Biochemist: The target is a short-chain dehydrogenase-reductase protein from Alphaproteobacteria: MPEDMNEAVSDILESGGDSLPDDIMVAAVENYVKHFNNGDYEGVTDLFAEKATVEDPIGTPIKNGKAEIKEFYKMSTQLGAQLALNGPVRAATNAAAFAFSVTTQSPQGNIQVDVIDTFKFDAEGKVTEMCAYWGQLNVKM

The starting antibody Fv, numbered sequentially along each chain, is: VH: QVQLVQSGAEVKKPGASVKVSCKASGYFNFLPNDHWVRQAPGQGLEWMGYIDPSNGDTKYNEKFRGKATMTSDTSASTAYMELSSLRSDDTAVYYCARSFFLIYPTAYWGQGTTVTVSS VL: DIVMTQSPSTLSASVGDRVTITCKASQDISFWVAWYQQKPGKAPKLLISDASRLQSGVPSRFSGSGSGTEFTLTISSLQPDDFATYFCQQFSSTPLTFGQGTKLEIK

A model of the two together, with the target as the first chain:
Amino acid sequence: MPEDMNEAVSDILESGGDSLPDDIMVAAVENYVKHFNNGDYEGVTDLFAEKATVEDPIGTPIKNGKAEIKEFYKMSTQLGAQLALNGPVRAATNAAAFAFSVTTQSPQGNIQVDVIDTFKFDAEGKVTEMCAYWGQLNVKM
Amino acid sequence: QVQLVQSGAEVKKPGASVKVSCKASGYFNFLPNDHWVRQAPGQGLEWMGYIDPSNGDTKYNEKFRGKATMTSDTSASTAYMELSSLRSDDTAVYYCARSFFLIYPTAYWGQGTTVTVSS
Amino acid sequence: DIVMTQSPSTLSASVGDRVTITCKASQDISFWVAWYQQKPGKAPKLLISDASRLQSGVPSRFSGSGSGTEFTLTISSLQPDDFATYFCQQFSSTPLTFGQGTKLEIK
């Protein structure tokens, strides 16, 4: 019974196509947060593949390629915002999803945004697609 | 790159009105506000107010309440500021500026629109 | 309204000089101050936010400091491109207000 269940789960996970070790994807997420919090927008950008995309938040114009992504993170790290992971990184096959809080000070009080990001990865472990999920309900002032 | 392009220079007589436009292009804003700033000849900078382009919410500097009306056309990515009952001391350059995030300092400025009010 | 008082109003200096411009707020505004550079006929350019945070693409010879009510902009070694008018701006509360400006002129 338990061994049959383990085999069934293993078969499901192996059918997902190209795969990365989970620890590589988790490390990329942790490095993303670390570089962002240090204001290291070049370190953030280096996690991305050359032709990667960023959609942040979902429904806004996509940043295409490393140059646009670098400019976006250069500007967003200049706000002095800090990211804090909320629970474990979820990783499977060649993708990760993670919840986190963004906090920043403003003259009108502290602002918190609750976000879920998704990363997709290439075979070299670079992020090829990032989507950020948040909207008005997730903004607390 | 965020780019703000304003409508051209205007010459008006006292008592007229003028509507200045500011068209935004670019993709890098988070929660922007569109600000309007005036600079009279040889003078410093005066903040007039802002509009949130997503919902039309405004905040005016009291000095310009009733003088300035800010509106936004989200489908055209264009902010507008109308000045009513023009006087000679309304002669100035009017800038639009788009914040990356709320009321934080503006990195993106339009080229300015000169409004001249003379009889 | 928060009044921002800039000094000096005009400053004459030579290339290579160290220049300091001061801005005083009428009340405690924490570090919610920005500095702008403006050249004739051009829109203002943001140099510094949060009193001391240098903006991308701004030369490292520019620095800002201060908190509470008193703030400074320093240019460590003046270059020809730096002759312009400088404004401080508070963003602690609306209405947002600017200092009256400091015109930096070549001696």
């Amino acid at each position: 019974m338990p061994e049959d269940m383990n085999e069934a789960v293993s078969d499901i996970l192996e059918s997902g196509g190209d795969s990365l070790p989970d620890d590589i994807m988790v490390a990329a997420v942790e490095n993303y947060v670390k570089h962002f919090n240090n204001g290291d927008y070049e370190g953030v950008t280096d996690l991305f593949a050359e032709k990667a995309t960023v959609e942040d938040p979902i429904g806004t114009p996509i940043k295409n390629g490393k140059a646009e992504i670098k400019e976006f993170y250069k500007m967003s790290t200049q706000l002095g915002a800090q990211l804090a992971l909320n629970g474990p990184v979820r990783a499977a096959t060649n993708a990760a999803a993670f919840a986190f809080s963004v906090t920043t000070q403003s003259p009108q009080g502290n602002i918190q945004v609750d976000v879920i990001d998704t990363f997709k990865f290439d075979a070299e472990g670079k992020v090829t697609e990032m989507c950020a999920y948040w909207g008005q309900l997730n903004v607390k002032m | 790159q965020v780019q703000l392009v304003q409508s051209g220079a205007e010459v008006k007589k006292p008592g007229a009105s003028v509507k200045v436009s500011c068209k935004a292009s670019g993709y890098f804003n988070f929660l922007p506000n569109d600000h309007w700033v005036r600079q009279a000849p040889g003078q410093g900078l005066e903040w007039m107010g802002y509009i949130d382009p997503s919902n039309g919410d405004t905040k005016y500097n009291e000095k310009f309440r009733g003088k300035a009306t800010m509106t936004s056309d989200t489908s055209a990515s264009t902010a507008y500021m109308e000045l009513s009952s023009l006087r000679s001391d309304d002669t100035a350059v009017y800038y639009c500026a788009r914040s990356f995030f709320l009321i934080y300092p503006t990195a993106y400025w339009g080229q300015g629109t000169t409004v001249t009010v003379s009889s | 309204d928060i009044v921002m008082t800039q000094s000096p109003s005009t400053l004459s200096a030579s290339v290579g000089d160290r220049v300091t411009i001061t801005c005083k707020a009428s009340q405690d505004i924490s570090f919610w101050v920005a500095w702008y550079q403006q050249k004739p006929g051009k829109a203002p350019k943001l140099l510094i936010s949060d009193a001391s945070r240098l903006q991308s693409g701004v030369p490292s010879r520019f620095s800002g400091s201060g908190s509470g009510t008193e703030f400074t902009l320093t240019i460590s070694s003046l270059q020809p491109d730096d002759f312009a008018t400088y404004f401080c701006q508070q963003f602690s509360s609306t209405p947002l207000t600017f200092g009256q400006g400091t015109k930096l002129e070549i001696k």

Structural biologist: Every structure and every effect on binding here comes from computation rather than experiment.

Biochemist: Light-chain Q55 grazes target Q78, and light-chain S56 hydrogen-bonds to target K74. Does Q55T + S56V reduce affinity?

Structural biologist: No, predicted affinity seems steady, so the starting design remains the reference. Threonine still grazes Q78, while valine lies against target Y41, K74 and Q78. That packing may offset the lost hydrogen bond.

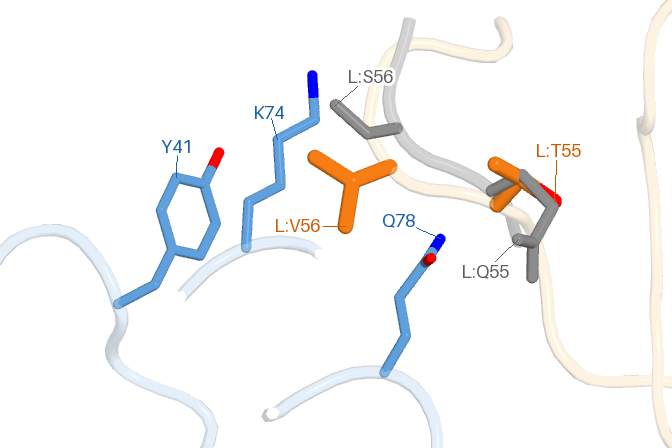
Light-chain Q55T + S56V near target Y41, K74 and Q78, with old side chains gray, new ones orange and target residues blue. Dashes in these pictures mark polar contacts in a single prediction; a bond that most other predictions lack is treated as absent in the text.

Biochemist: Heavy-chain F30 rests on target W134, and heavy-chain I103 on target Q108. Does the F30L + I103Y mutant retain less affinity than the reference?

Structural biologist: No, it is predicted to retain about the same, and the reference stands. Leucine keeps the W134 contact and tyrosine adds target P107, suggesting that both substitutions preserve enough packing.

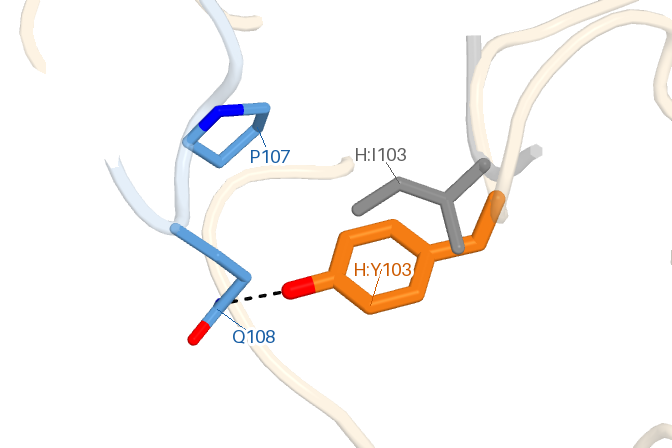
Heavy-chain I103Y beside target P107 and Q108.

Biochemist: Assume heavy-chain F30E + light-chain R53L. The phenylalanine touches target W134, while the arginine contacts target Q78 and L79 and hydrogen-bonds to Q78's backbone. Is binding predicted to drop?

Structural biologist: Yes, it's predicted to drop. No reliable pose emerges, but placing a charge beside tryptophan and removing a hydrogen-bond donor could each be costly.

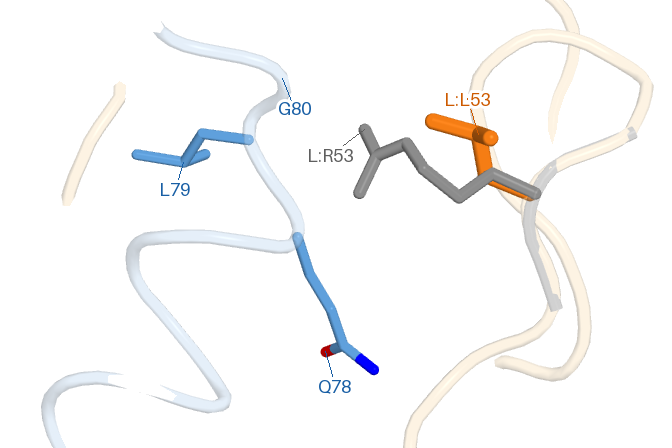
Light-chain R53L laid onto the reference pose, with target Q78, L79 and G80.

Biochemist: Light-chain F31 only brushes target Q105, and light-chain S56 hydrogen-bonds to target K74. Does F31K + S56Y reduce affinity?

Structural biologist: No, computed affinity increases, making this the reference. Lysine hydrogen-bonds to Q105. Tyrosine packs against target Y41, K74 and Q78, bonding to T77, G39's backbone and, through its own backbone, Q78. Either substitution's polar contacts might outweigh the bond that light-chain R53 loses.

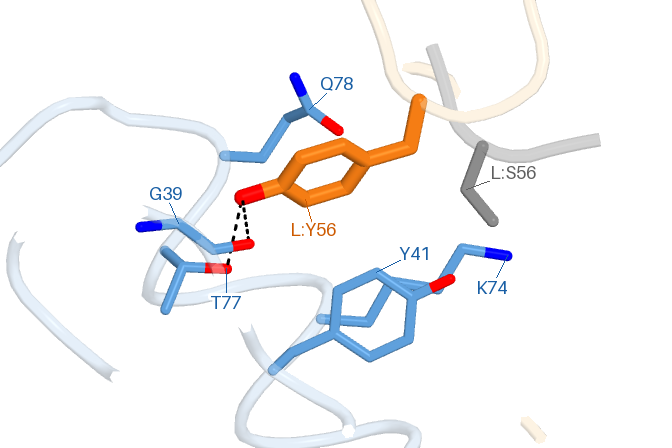
Light-chain S56Y among target G39, Y41, K74, T77 and Q78.

Biochemist: Heavy-chain I103 now skims target P107 and Q108, while light-chain Y56 makes those contacts. Does heavy-chain I103R + light-chain Y56S retain less affinity than the reference?

Structural biologist: No, it is predicted to hold more and becomes the reference, still carrying light-chain K31. The pose shifts: arginine meets target T104 and hydrogen-bonds to Q105's backbone, and heavy-chain F28 gains target S76 and L79. Serine touches only target Q78, so the new seating may more than repay the tyrosine's lost contacts.

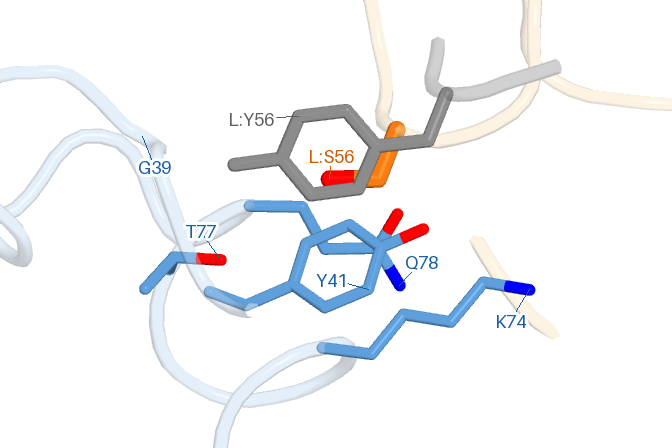
Light-chain Y56S with target G39, Y41, K74, T77 and Q78.

Biochemist: Suppose we introduce heavy-chain F28Y + R103F. The phenylalanine sits against target F72, M75, S76 and L79, and the arginine engages target T104 and Q105. Is binding expected to drop?

Structural biologist: Yes, it's expected to drop sharply. The binder shifts, with tyrosine moving to target K63 and hydrogen-bonding to E68, and the new phenylalanine resting on target P107 and Q108. Leaving the helical patch and losing arginine's backbone bond could both contribute.

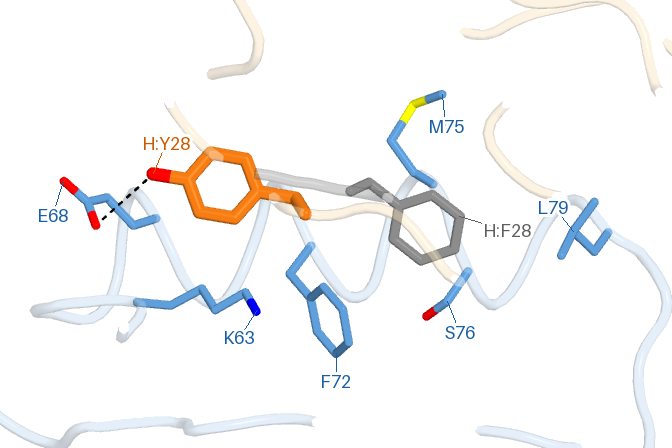
Heavy-chain F28Y with target K63, E68, F72, M75, S76 and L79.

Biochemist: Heavy-chain Y27 touches target P61 and K63 and hydrogen-bonds to E68, while heavy-chain T106 has no consistent contact. Does Y27K + T106L reduce affinity?

Structural biologist: No, modelled affinity increases, and both substitutions enter the reference. Lysine forms a salt bridge with E68 and hydrogen bonds with target I62 and K63. Heavy-chain R103 also gains a bond to target L79's backbone. Charge pairing is a plausible reason, though leucine, which makes no steady contact, could help indirectly.

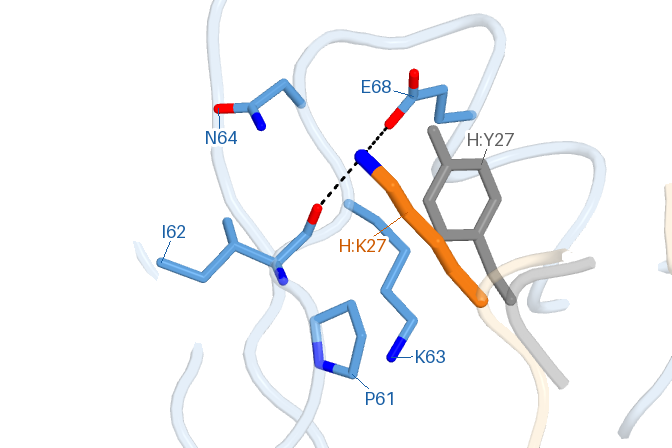
Heavy-chain Y27K beside target P61, I62, K63, N64 and E68.

Biochemist: Heavy-chain F30 now contacts target L79, V113 and W134, and heavy-chain F101 nestles among target L79, A81, V102, T103, T104 and I111. Does F30I + F101I retain less affinity than the reference?

Structural biologist: Yes, far less in the prediction. Neither isoleucine keeps a steady contact, probably because these shorter, branched side chains cannot reach where the rings do.

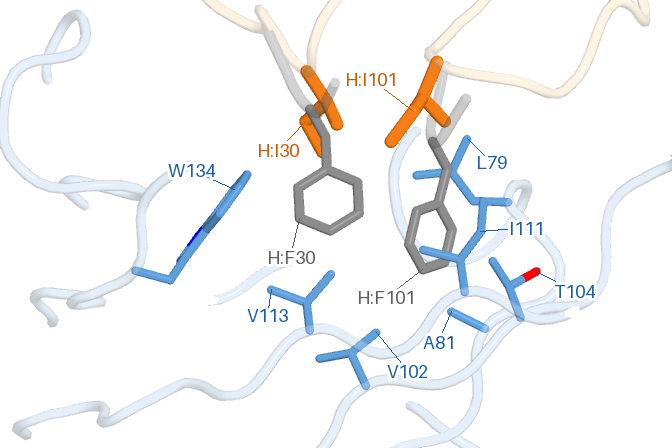
Heavy-chain F30I + F101I with target L79, A81, V102, T104, I111, V113 and W134.

Biochemist: Assume heavy-chain F30L + F101T, replacing the same two rings around target L79. Is binding predicted to drop?

Structural biologist: Yes, it's predicted to fall steeply, with no dependable pose to inspect. Leucine is tolerated in the earlier pose, which casts suspicion on the small, polar threonine without isolating it.

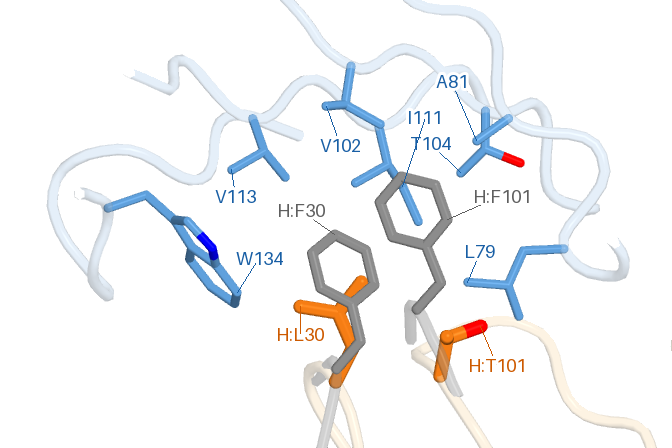
Heavy-chain F30L + F101T with target L79, A81, V102, T104, I111, V113 and W134.

Biochemist: Heavy-chain L31 touches target W134 and V139, and heavy-chain Y108 touches target M75. Does L31F + Y108F reduce affinity?

Structural biologist: Yes, predicted affinity decreases. Both keep their partners, but heavy-chain F30 trades target L79 for F72, and heavy-chain F101 loses target A81 and V102. The cost may lie in disturbing those rings.

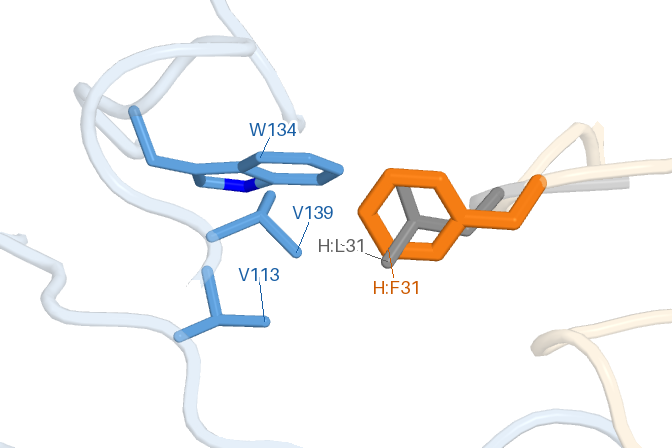
Heavy-chain L31F near target V113, W134 and V139.

Biochemist: Heavy-chain F30 spans target L79, V113 and W134, while light-chain Q55 hardly reaches target Q78. Does the F30P + Q55M mutant retain less affinity?

Structural biologist: Yes, its computed affinity is far lower. Methionine remains peripheral, proline keeps only W134, and in the shifted pose heavy-chain F28 loses target F72 and S76. Proline probably both removes packing surface and constrains the loop.

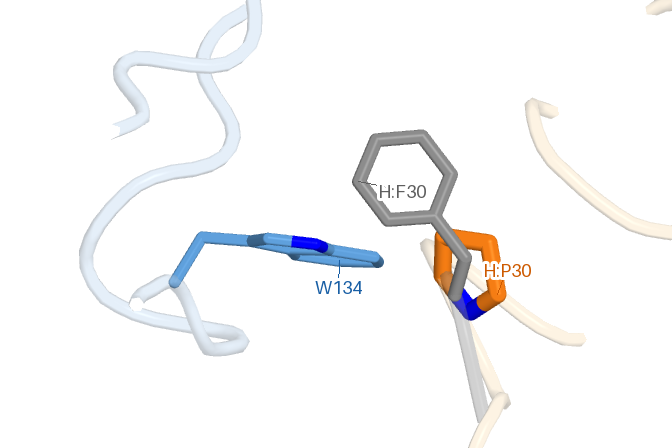
Heavy-chain F30P beside target W134, with the reference laid onto the new pose.

Biochemist: Take heavy-chain N29F + F101I. The asparagine brushes target P61, and the phenylalanine occupies the patch around target V102 and I111. Is binding expected to drop?

Structural biologist: Yes, a large drop is expected. The binder moves, and the new ring meets target K63, E71 and F72. That apparently cannot compensate as isoleucine loses steady contact and heavy-chain K27 loses its bonds to target I62 and K63.

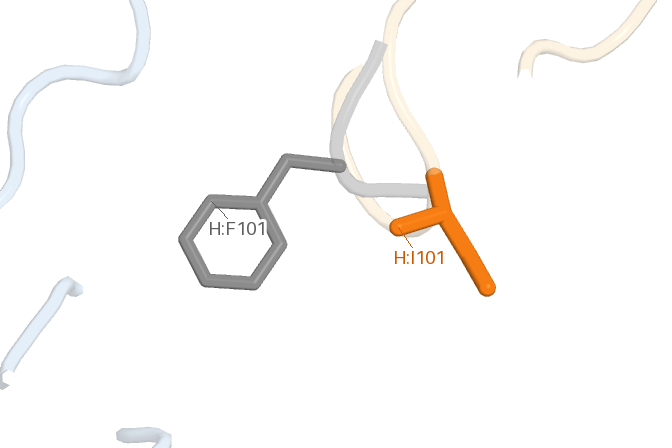
Heavy-chain F101I, with the reference laid onto the new pose.

Biochemist: Heavy-chain F28 contacts target F72, M75, S76 and L79, and light-chain W32 covers target Q105, S106 and P107. Does F28Y + W32Y reduce affinity?

Structural biologist: Yes, modelled affinity decreases greatly. Heavy-chain Y28 keeps only F72 and M75, while light-chain Y32 loses Q105 but bonds to S106's backbone. Both mutants containing F28Y fare badly, suggesting that a hydroxyl suits this largely nonpolar patch poorly, though neither isolates it.

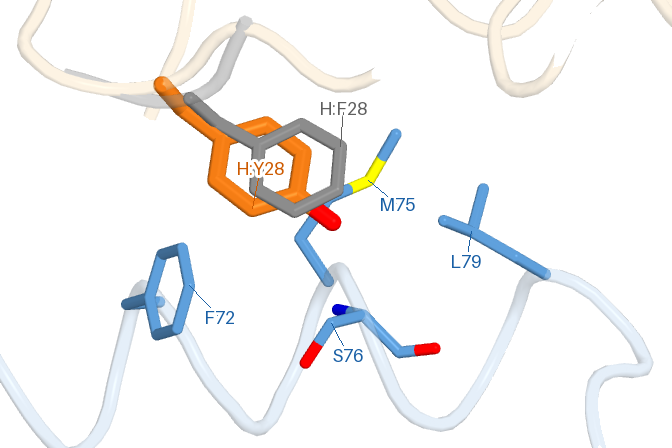
Heavy-chain F28Y against target F72, M75, S76 and L79.

Biochemist: Heavy-chain F30P + light-chain W32F replaces the rings lying on target W134 and P107, respectively. Does it retain less affinity than the reference?

Structural biologist: Yes, it is predicted to retain far less. The pose is too uncertain for contacts to explain why, though the result resembles the other proline mutant.

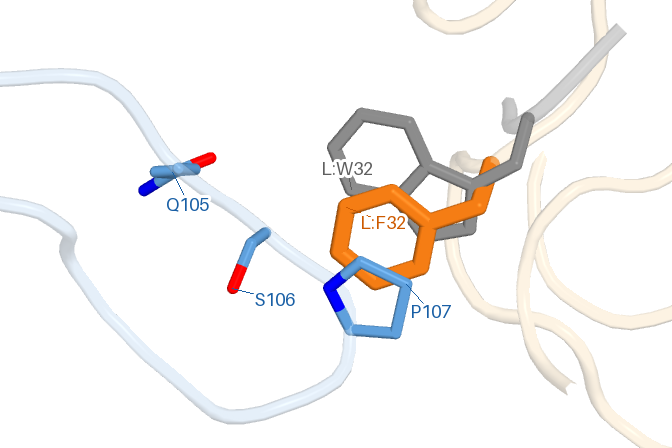
Light-chain W32F with target Q105, S106 and P107.

Biochemist: Assume heavy-chain F101V + light-chain W32M, replacing the ring near target I111 and the one along target Q105 to P107. Is binding predicted to drop?

Structural biologist: Yes, it's predicted to drop heavily. No trustworthy pose is available, so lost aromatic packing is only a plausible explanation.

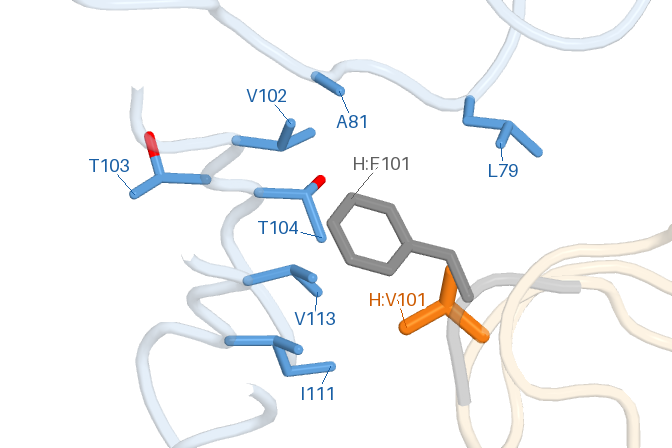
Heavy-chain F101V laid onto the reference pose, with target L79, A81, V102, T103, T104, I111 and V113.

Biochemist: Which design ranks best overall?

Structural biologist: The one carrying heavy-chain Y27K + I103R + T106L and light-chain F31K, predicted to bind far better than the start: VH: QVQLVQSGAEVKKPGASVKVSCKASGKFNFLPNDHWVRQAPGQGLEWMGYIDPSNGDTKYNEKFRGKATMTSDTSASTAYMELSSLRSDDTAVYYCARSFFLRYPLAYWGQGTTVTVSS VL: DIVMTQSPSTLSASVGDRVTITCKASQDISKWVAWYQQKPGKAPKLLISDASRLQSGVPSRFSGSGSGTEFTLTISSLQPDDFATYFCQQFSSTPLTFGQGTKLEIK

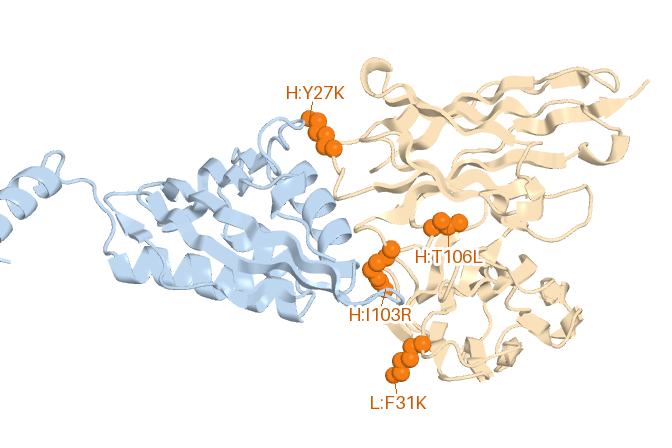
The final complex, with the target pale blue, the binder pale orange and side chains differing from the start as orange spheres.

Biochemist: What does this target want from a binder?

Structural biologist: In a moderately confident model, the predictions favor phenylalanines at heavy-chain 28, 30 and 101. They surround target L79 and reach the helix at F72, the loop at W134 and the strands at V102 and I111, respectively. Leucine at heavy-chain 31 and tryptophan at light-chain 32 extend that packing.

Around this core, the predictions favor long, positively charged donors: lysine at heavy-chain 27 for target E68, and arginine at heavy-chain 103 for the backbones of target L79 and Q105. Lysine at light-chain 31 may also help, while light-chain 56 accepts varied side chains.

They argue against shrinking heavy-chain F101 or light-chain W32, and against heavy-chain tyrosine at 28 or proline or glutamate at 30. Because the substitutions come in pairs, each single-position preference remains an inference.